# Shaping an antibody against telomeric repeat-binding factor 2

Our target is a Eubacteriales protein annotated as telomeric repeat-binding factor 2, possibly just one domain of it: MFFACGCSKEKNELNNNEINKTEIEKTQNISKFPEEIVLVDEDNLQINAISKDFVNNEGQILLKIINKSDEKFTISLDKLYFSEIEKKANLLCEIDSNSTINEYIKIEDIHSLEDLNDKIEGAFILNGNENNQYKFLFKT

Our starting binder is an antibody Fv: VH: QVQLQQSGAELVRPGTSVKVSCKASGYTFTDYQIEWIKQRPGQGLEWIGVIDPYSGIANYNEKFRVKATLTADKSSSTAYMQLSSLTSDDSAVYFCARGDYGYWGQGTLVTVSA VL: DIVMTQAAPSVPVTPGESVSISCRSSKSFDVGEAFRYLFWFLQRPGQSPQVLIYRASRRHSGVPDRFSGSGSGTAFTLRISRVEAEDVGVYYCMQEVRFPYTFGSGTRLEIK

Antibody residues carry HC or LC, for heavy or light chain, and unlabelled residues are the target's. Numbering is sequential along each chain. Every structure and outcome here is computed rather than measured, with changes in binding reflecting how a structure predictor rates each variant's interface.

Let's begin with the site, which is mostly strands. LC F99 lies against I125, Q133, Y134 and K135, and LC Y37 against L137. Around them are polar contacts: HC N59 hydrogen-bonds to N127 and Q133, while salt bridges join HC D31 to K88, LC R55 to E121 and LC R58 to E84.

Each candidate is built on the running best and compared with it.

## 1. HC Y32R + LC Y37S

We begin by replacing two tyrosines. HC Y32 grazes K88, and LC Y37 rests on L137.

The candidate ranks worse, so we keep the starting design. Neither new residue holds a steady contact, although LC F35 picks up Y81 and G122. Lost cover over L137 could be responsible, as could an arginine near positive K88.

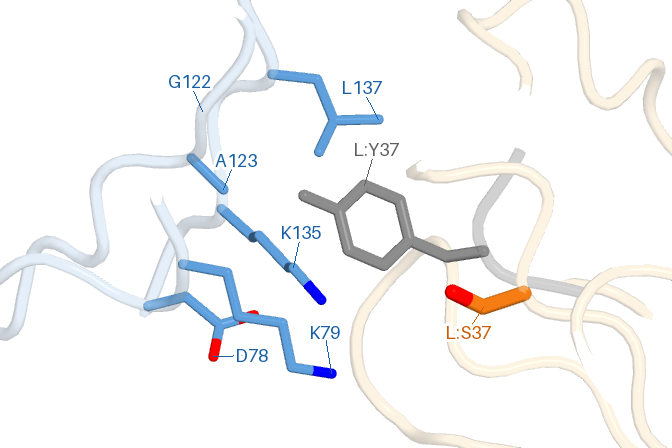
LC Y37S near L137 and G122, with the old side chain gray, the new one orange and target residues blue. Throughout, dashed lines are the polar contacts of just the one model drawn; the text follows the consensus of the predictions, so the two can differ.

## 2. HC S55H

HC S55, in CDR-H2, sits against L92.

With histidine, computed binding goes up, and this becomes the running best. The ring also sits against L92, while HC I57 loosens from T74. A larger side chain may cover the leucine better, but the contacts offer no clear explanation.

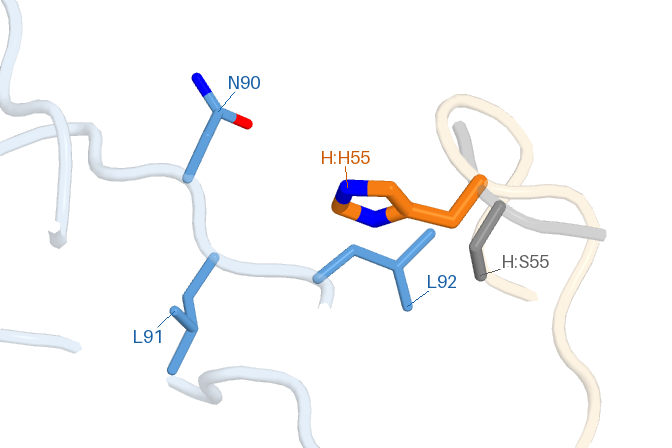
HC S55H beside N90, L91 and L92.

## 3. HC D31V

In CDR-H1, HC D31 both lies against K88 and forms a salt bridge with it.

Valine scores below the running best. It still touches K88, and LC R36 gains contact with K139, but the charge pairing is gone. That is the likely cost in this setting.

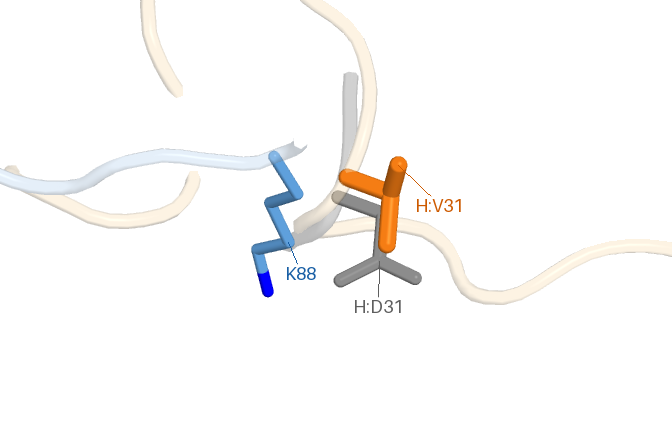
HC D31V next to K88.

## 4. HC I57V + HC N59Q + LC Y101S

HC I57 only brushes T74, L92 and N127. The other two make hydrogen bonds: HC N59 to N127 and Q133, and LC Y101 to K135.

Computed binding goes down sharply, and the antibody can no longer be placed with confidence. Hydrogen bonds depend on reach, so lengthening one partner and shortening another may break them, but we have no reliable structure to check.

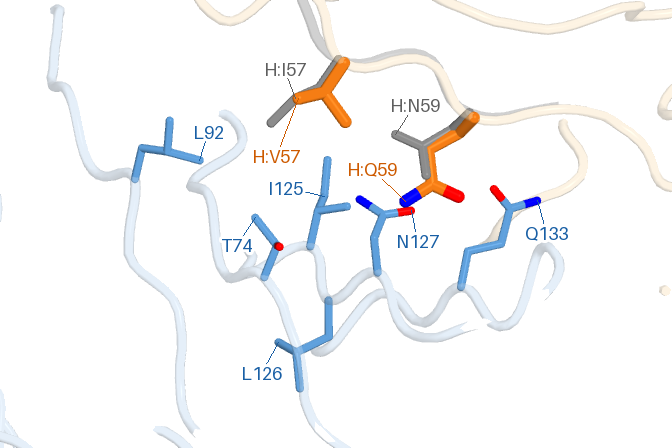
HC N59Q + HC I57V, overlaid on the earlier pose, near T74, N127 and Q133.

## 5. HC Y54H

HC Y54, in CDR-H2, makes glancing contact with N90.

This candidate ranks about the same, and we keep the tyrosine. Histidine touches N90 just as lightly, while neighbouring HC H55 gains a hydrogen bond to it. The position seems to contribute little.

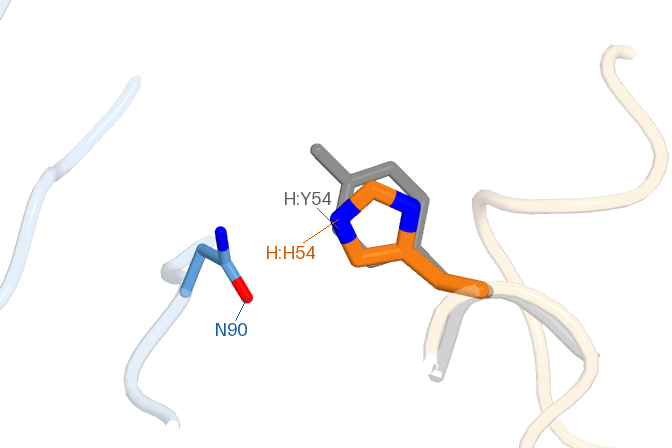
HC Y54H beside N90.

## 6. HC D31Q + LC A34S + LC E96Y

HC D31 pairs with K88, and LC A34 skims L137. LC E96, in CDR-L3, has a salt bridge to K79 and a backbone hydrogen bond to K135.

The combination ranks worse, and the antibody adopts a different pose. HC Q31 now bonds backbone to backbone with N56, LC S34 brushes K88 and N90, and LC Y96 makes a backbone hydrogen bond to K106. Removing two acids that face lysines plausibly unsettles the original orientation.

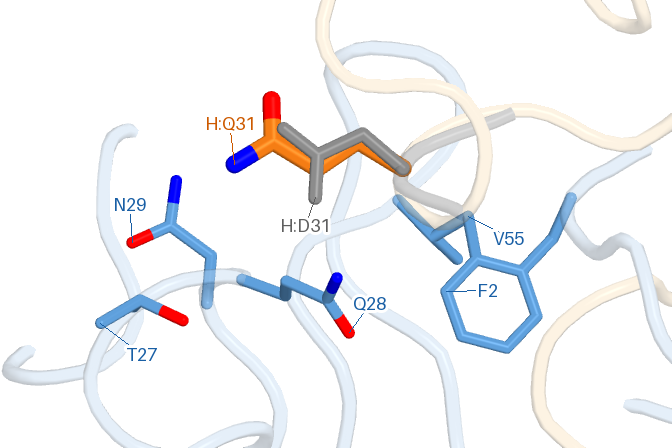
HC D31Q near T27, Q28, N29 and V55, with the old binder overlaid on the new pose.

## 7. HC D31E + LC Y37R + LC F99W

Again HC D31 starts on K88. LC Y37 touches L137 and hydrogen-bonds to the G122 backbone, while LC F99 covers I125, Q133, Y134 and K135.

This one scores far below the running best, with no dependable pose. The longer acid, the added positive charge or the bulkier ring could each disturb the fit, and we cannot separate them here.

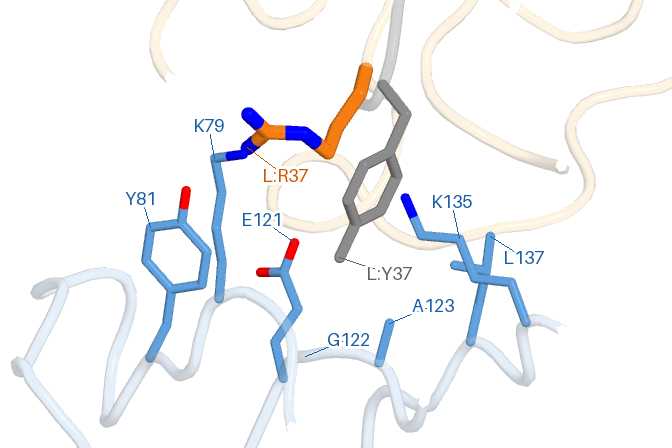
LC Y37R, overlaid on the earlier pose, near E121, G122 and L137.

## 8. HC D52Y + LC A34W

HC D52, in CDR-H2, has no steady partner, and LC A34, in CDR-L1, hardly reaches L137.

The pair ranks better, and both mutations go forward. HC Y52 hydrogen-bonds to D78, as HC Q33 now does, and LC W34 settles on L137. HC H55 also reaches S76. In exchange, LC R55 leaves Y81, and HC D31 loses its K88 salt bridge and sits near negative E108. The two aromatics probably fill unused space well enough to outweigh those losses, though neither can take sole credit.

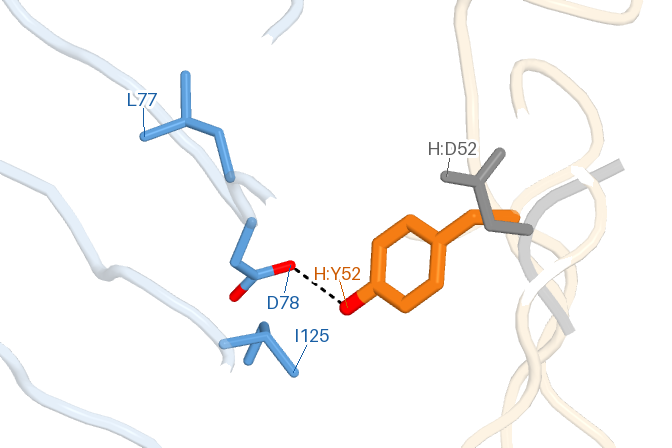
HC D52Y with L77, D78 and I125.

## 9. LC G32S + LC E33Y + LC F35I

Now we turn to three positions in CDR-L1. LC G32 grazes K139, LC E33 forms a salt bridge with it, and LC F35 has no lasting contact.

Computed binding goes up, and all three join the running best. LC Y33 lies along L137, F138 and K139, hydrogen-bonding to the backbone of the first two. LC R55 regains Y81 and adds a salt bridge to E84. Since LC S32 and LC I35 make no steady contacts, the tyrosine is the likeliest contributor, although they may help shape the loop.

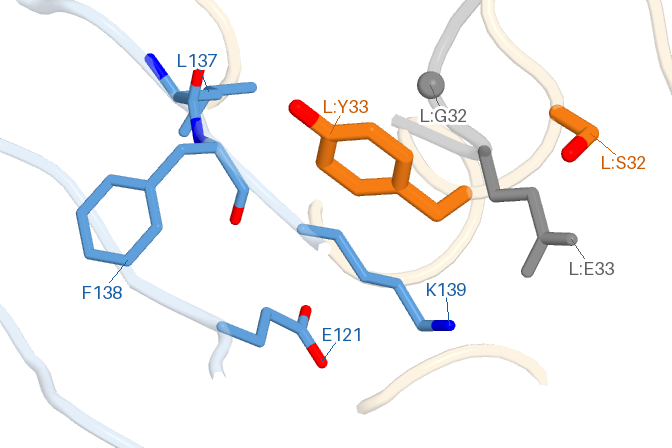
LC E33Y + LC G32S near L137, F138 and K139.

## 10. HC Y54S + LC Y33W

HC Y54 now rests on N90, and LC Y33 has the packing and backbone bonds we just met.

The candidate scores level with the running best, which stays in place. HC S54 only brushes N90. LC W33 still covers L137, F138 and K139, without the hydrogen bonds. Unless the mutations offset each other, this suggests that aromatic surface matters more here than the hydroxyl.

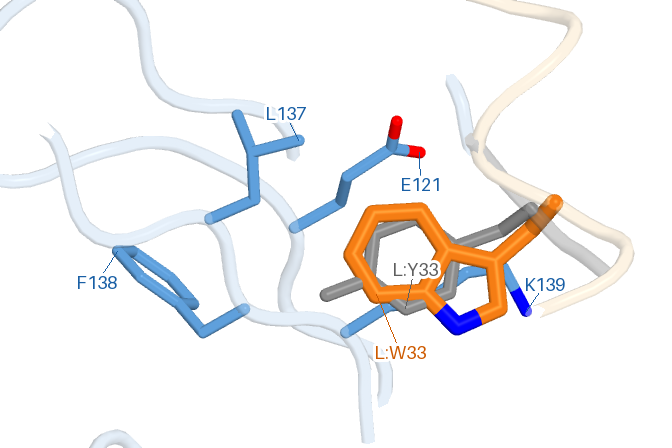
LC Y33W against L137, F138 and K139.

## 11. HC D31N + HC A58L + LC F99L

HC D31 touches K88 and lies near E108, while HC A58 has no stable contact. LC F99 occupies its patch on I125 and Q133 through K135.

The result ranks far worse, and its placement is too uncertain to read contacts from. Leucine may cover that patch poorly, or added bulk at HC position 58 may distort CDR-H2. We cannot exclude the lost acid either.

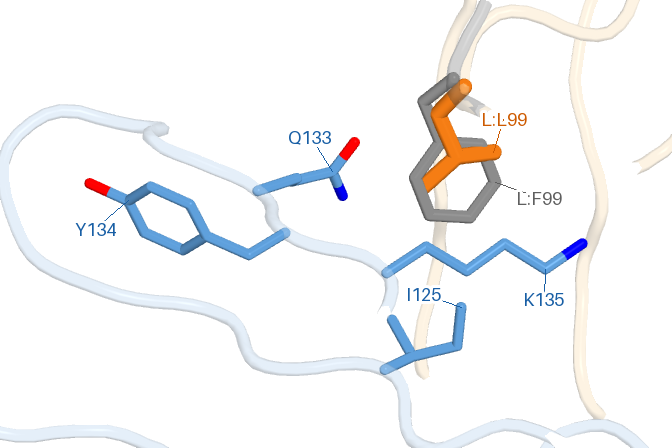
LC F99L with I125, Q133, Y134 and K135.

## 12. LC Y33D

Here we change only the tyrosine that spans L137, F138 and K139.

Computed binding goes down. Aspartate retains just L137 and forms no salt bridge with K139. LC W34 also loses L137, LC Y37 its hydrogen bond to E121, and LC R55 its bridge to E84. Taken with glutamate, tyrosine and tryptophan, this suggests the position favors a broad ring over an acid, despite the nearby lysine.

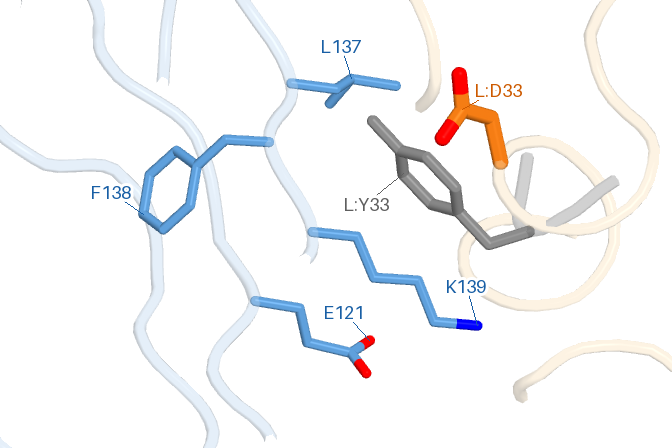
LC Y33D near E121, L137, F138 and K139.

## 13. LC V97Q

LC V97, in CDR-L3, is another of the side chains gathered around L137.

Glutamine scores below valine. It still touches L137, but LC Y33 loses its packing there and both backbone hydrogen bonds. The longer, polar side chain probably crowds the tyrosine away from this nonpolar spot.

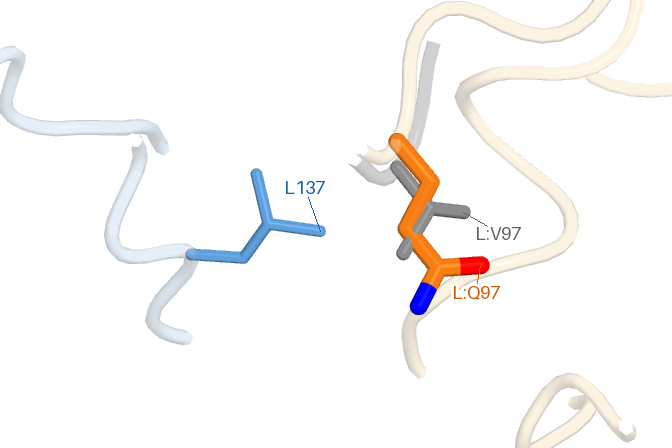
LC V97Q beside L137.

## 14. HC Y52F + LC R36Y + LC R55G

HC Y52 hydrogen-bonds to D78 and touches I125. Both arginines form salt bridges with E84 and E121; LC R36 also lies against positive K139, and LC R55 against Y81.

This candidate ranks worse. HC F52 keeps I125 but lacks the hydroxyl for D78. LC Y36 contacts Y81, E84 and E121, while LC G55 has no steady partner. LC Y33 and LC Y37 lose hydrogen bonds too. Taking both positive charges from an acidic patch is a likely cause, though the missing hydroxyl may add to it.

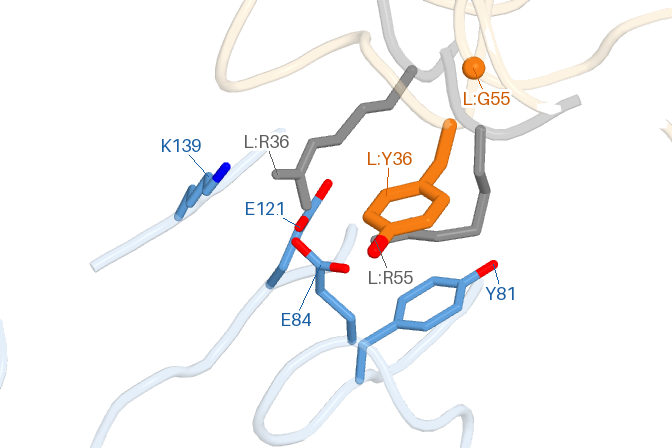
LC R36Y + LC R55G near Y81, E84, E121 and K139.

## 15. LC F99M + LC Y101L

Both CDR-L3 residues meet K135. LC Y101 hydrogen-bonds to it, and LC F99 packs against it along with I125, Q133 and Y134.

Computed binding goes down. LC M99 keeps the other three but loses K135, and LC L101 makes no lasting contact. HC Y52 also slips off I125, and LC R55 loses its E84 bridge. The two rings seem suited to holding the lysine, with its long carbon chain and polar tip.

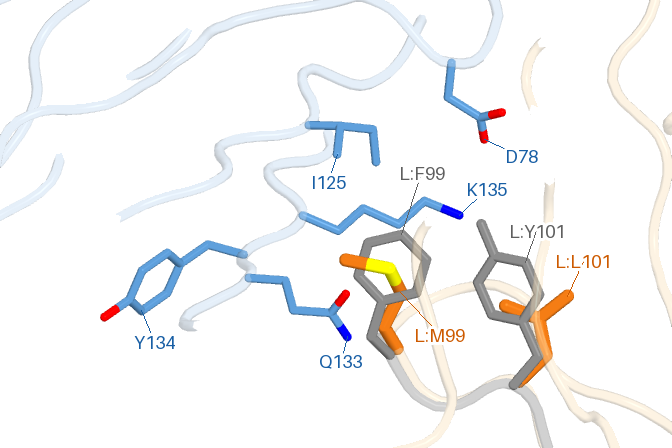
LC F99M + LC Y101L around I125, Q133, Y134 and K135.

## 16. LC F99W

Now LC F99 changes by itself, on that same patch of I125, Q133, Y134 and K135.

Tryptophan ranks worse. It retains those partners, yet elsewhere LC Y33 loses its bond to F138 and LC R55 its bridge to E84. LC E96 is no longer close to negative D78, but that evidently does not compensate. The larger ring may shift how the light chain sits.

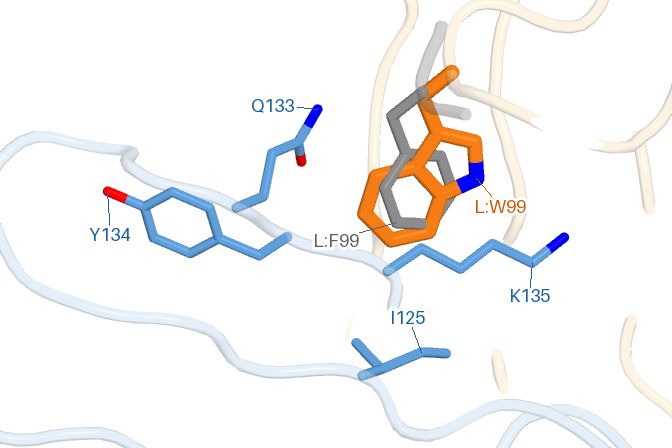
LC F99W against I125, Q133, Y134 and K135.

## What the predictions favor

The overall best is candidate 9, which ranks far better than the start and has a confidently predicted interface. It carries HC D52Y + HC S55H + LC G32S + LC E33Y + LC A34W + LC F35I.

Here is its sequence: VH: QVQLQQSGAELVRPGTSVKVSCKASGYTFTDYQIEWIKQRPGQGLEWIGVIYPYHGIANYNEKFRVKATLTADKSSSTAYMQLSSLTSDDSAVYFCARGDYGYWGQGTLVTVSA VL: DIVMTQAAPSVPVTPGESVSISCRSSKSFDVSYWIRYLFWFLQRPGQSPQVLIYRASRRHSGVPDRFSGSGSGTAFTLRISRVEAEDVGVYYCMQEVRFPYTFGSGTRLEIK

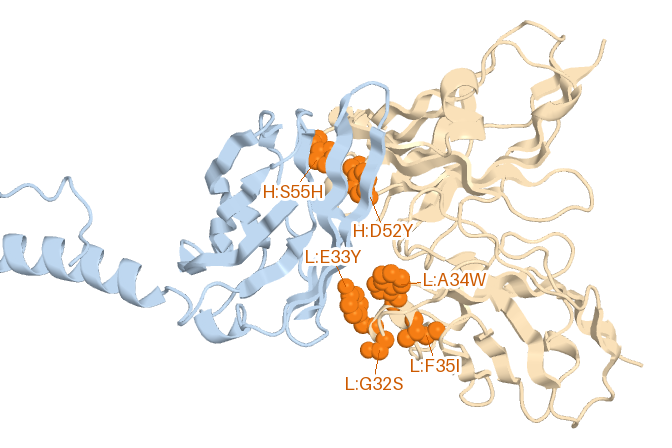
The final complex, with the target pale blue, the binder pale orange and side chains that differ from the start as orange spheres.

So what does this target want? First, the predictions favor nonpolar cover around L137: aromatics at LC positions 33, 34 and 37, with compact valine at LC 97. On the patch from I125 to K135, they prefer LC F99, accompanied by the hydrogen bond from LC Y101.

Second, they favor matched polar partners around that packing. LC R36, LC R55 and LC R58 face the acidic patch of E84 and E121, while LC E96 faces K79 and HC D31 lies against K88. HC Y52 bonds to D78, HC N59 bonds to N127 and Q133, and HC H55 covers S76 and L92. Many of these assignments rest on grouped mutations or modelled contacts alone.

Finally, the predictions argue against an acid at LC 33, glutamine at LC 97, valine at HC 31 and stripping away several salt bridges together. They also discourage replacing LC F99, where even a larger ring that keeps the same partners lowers computed binding.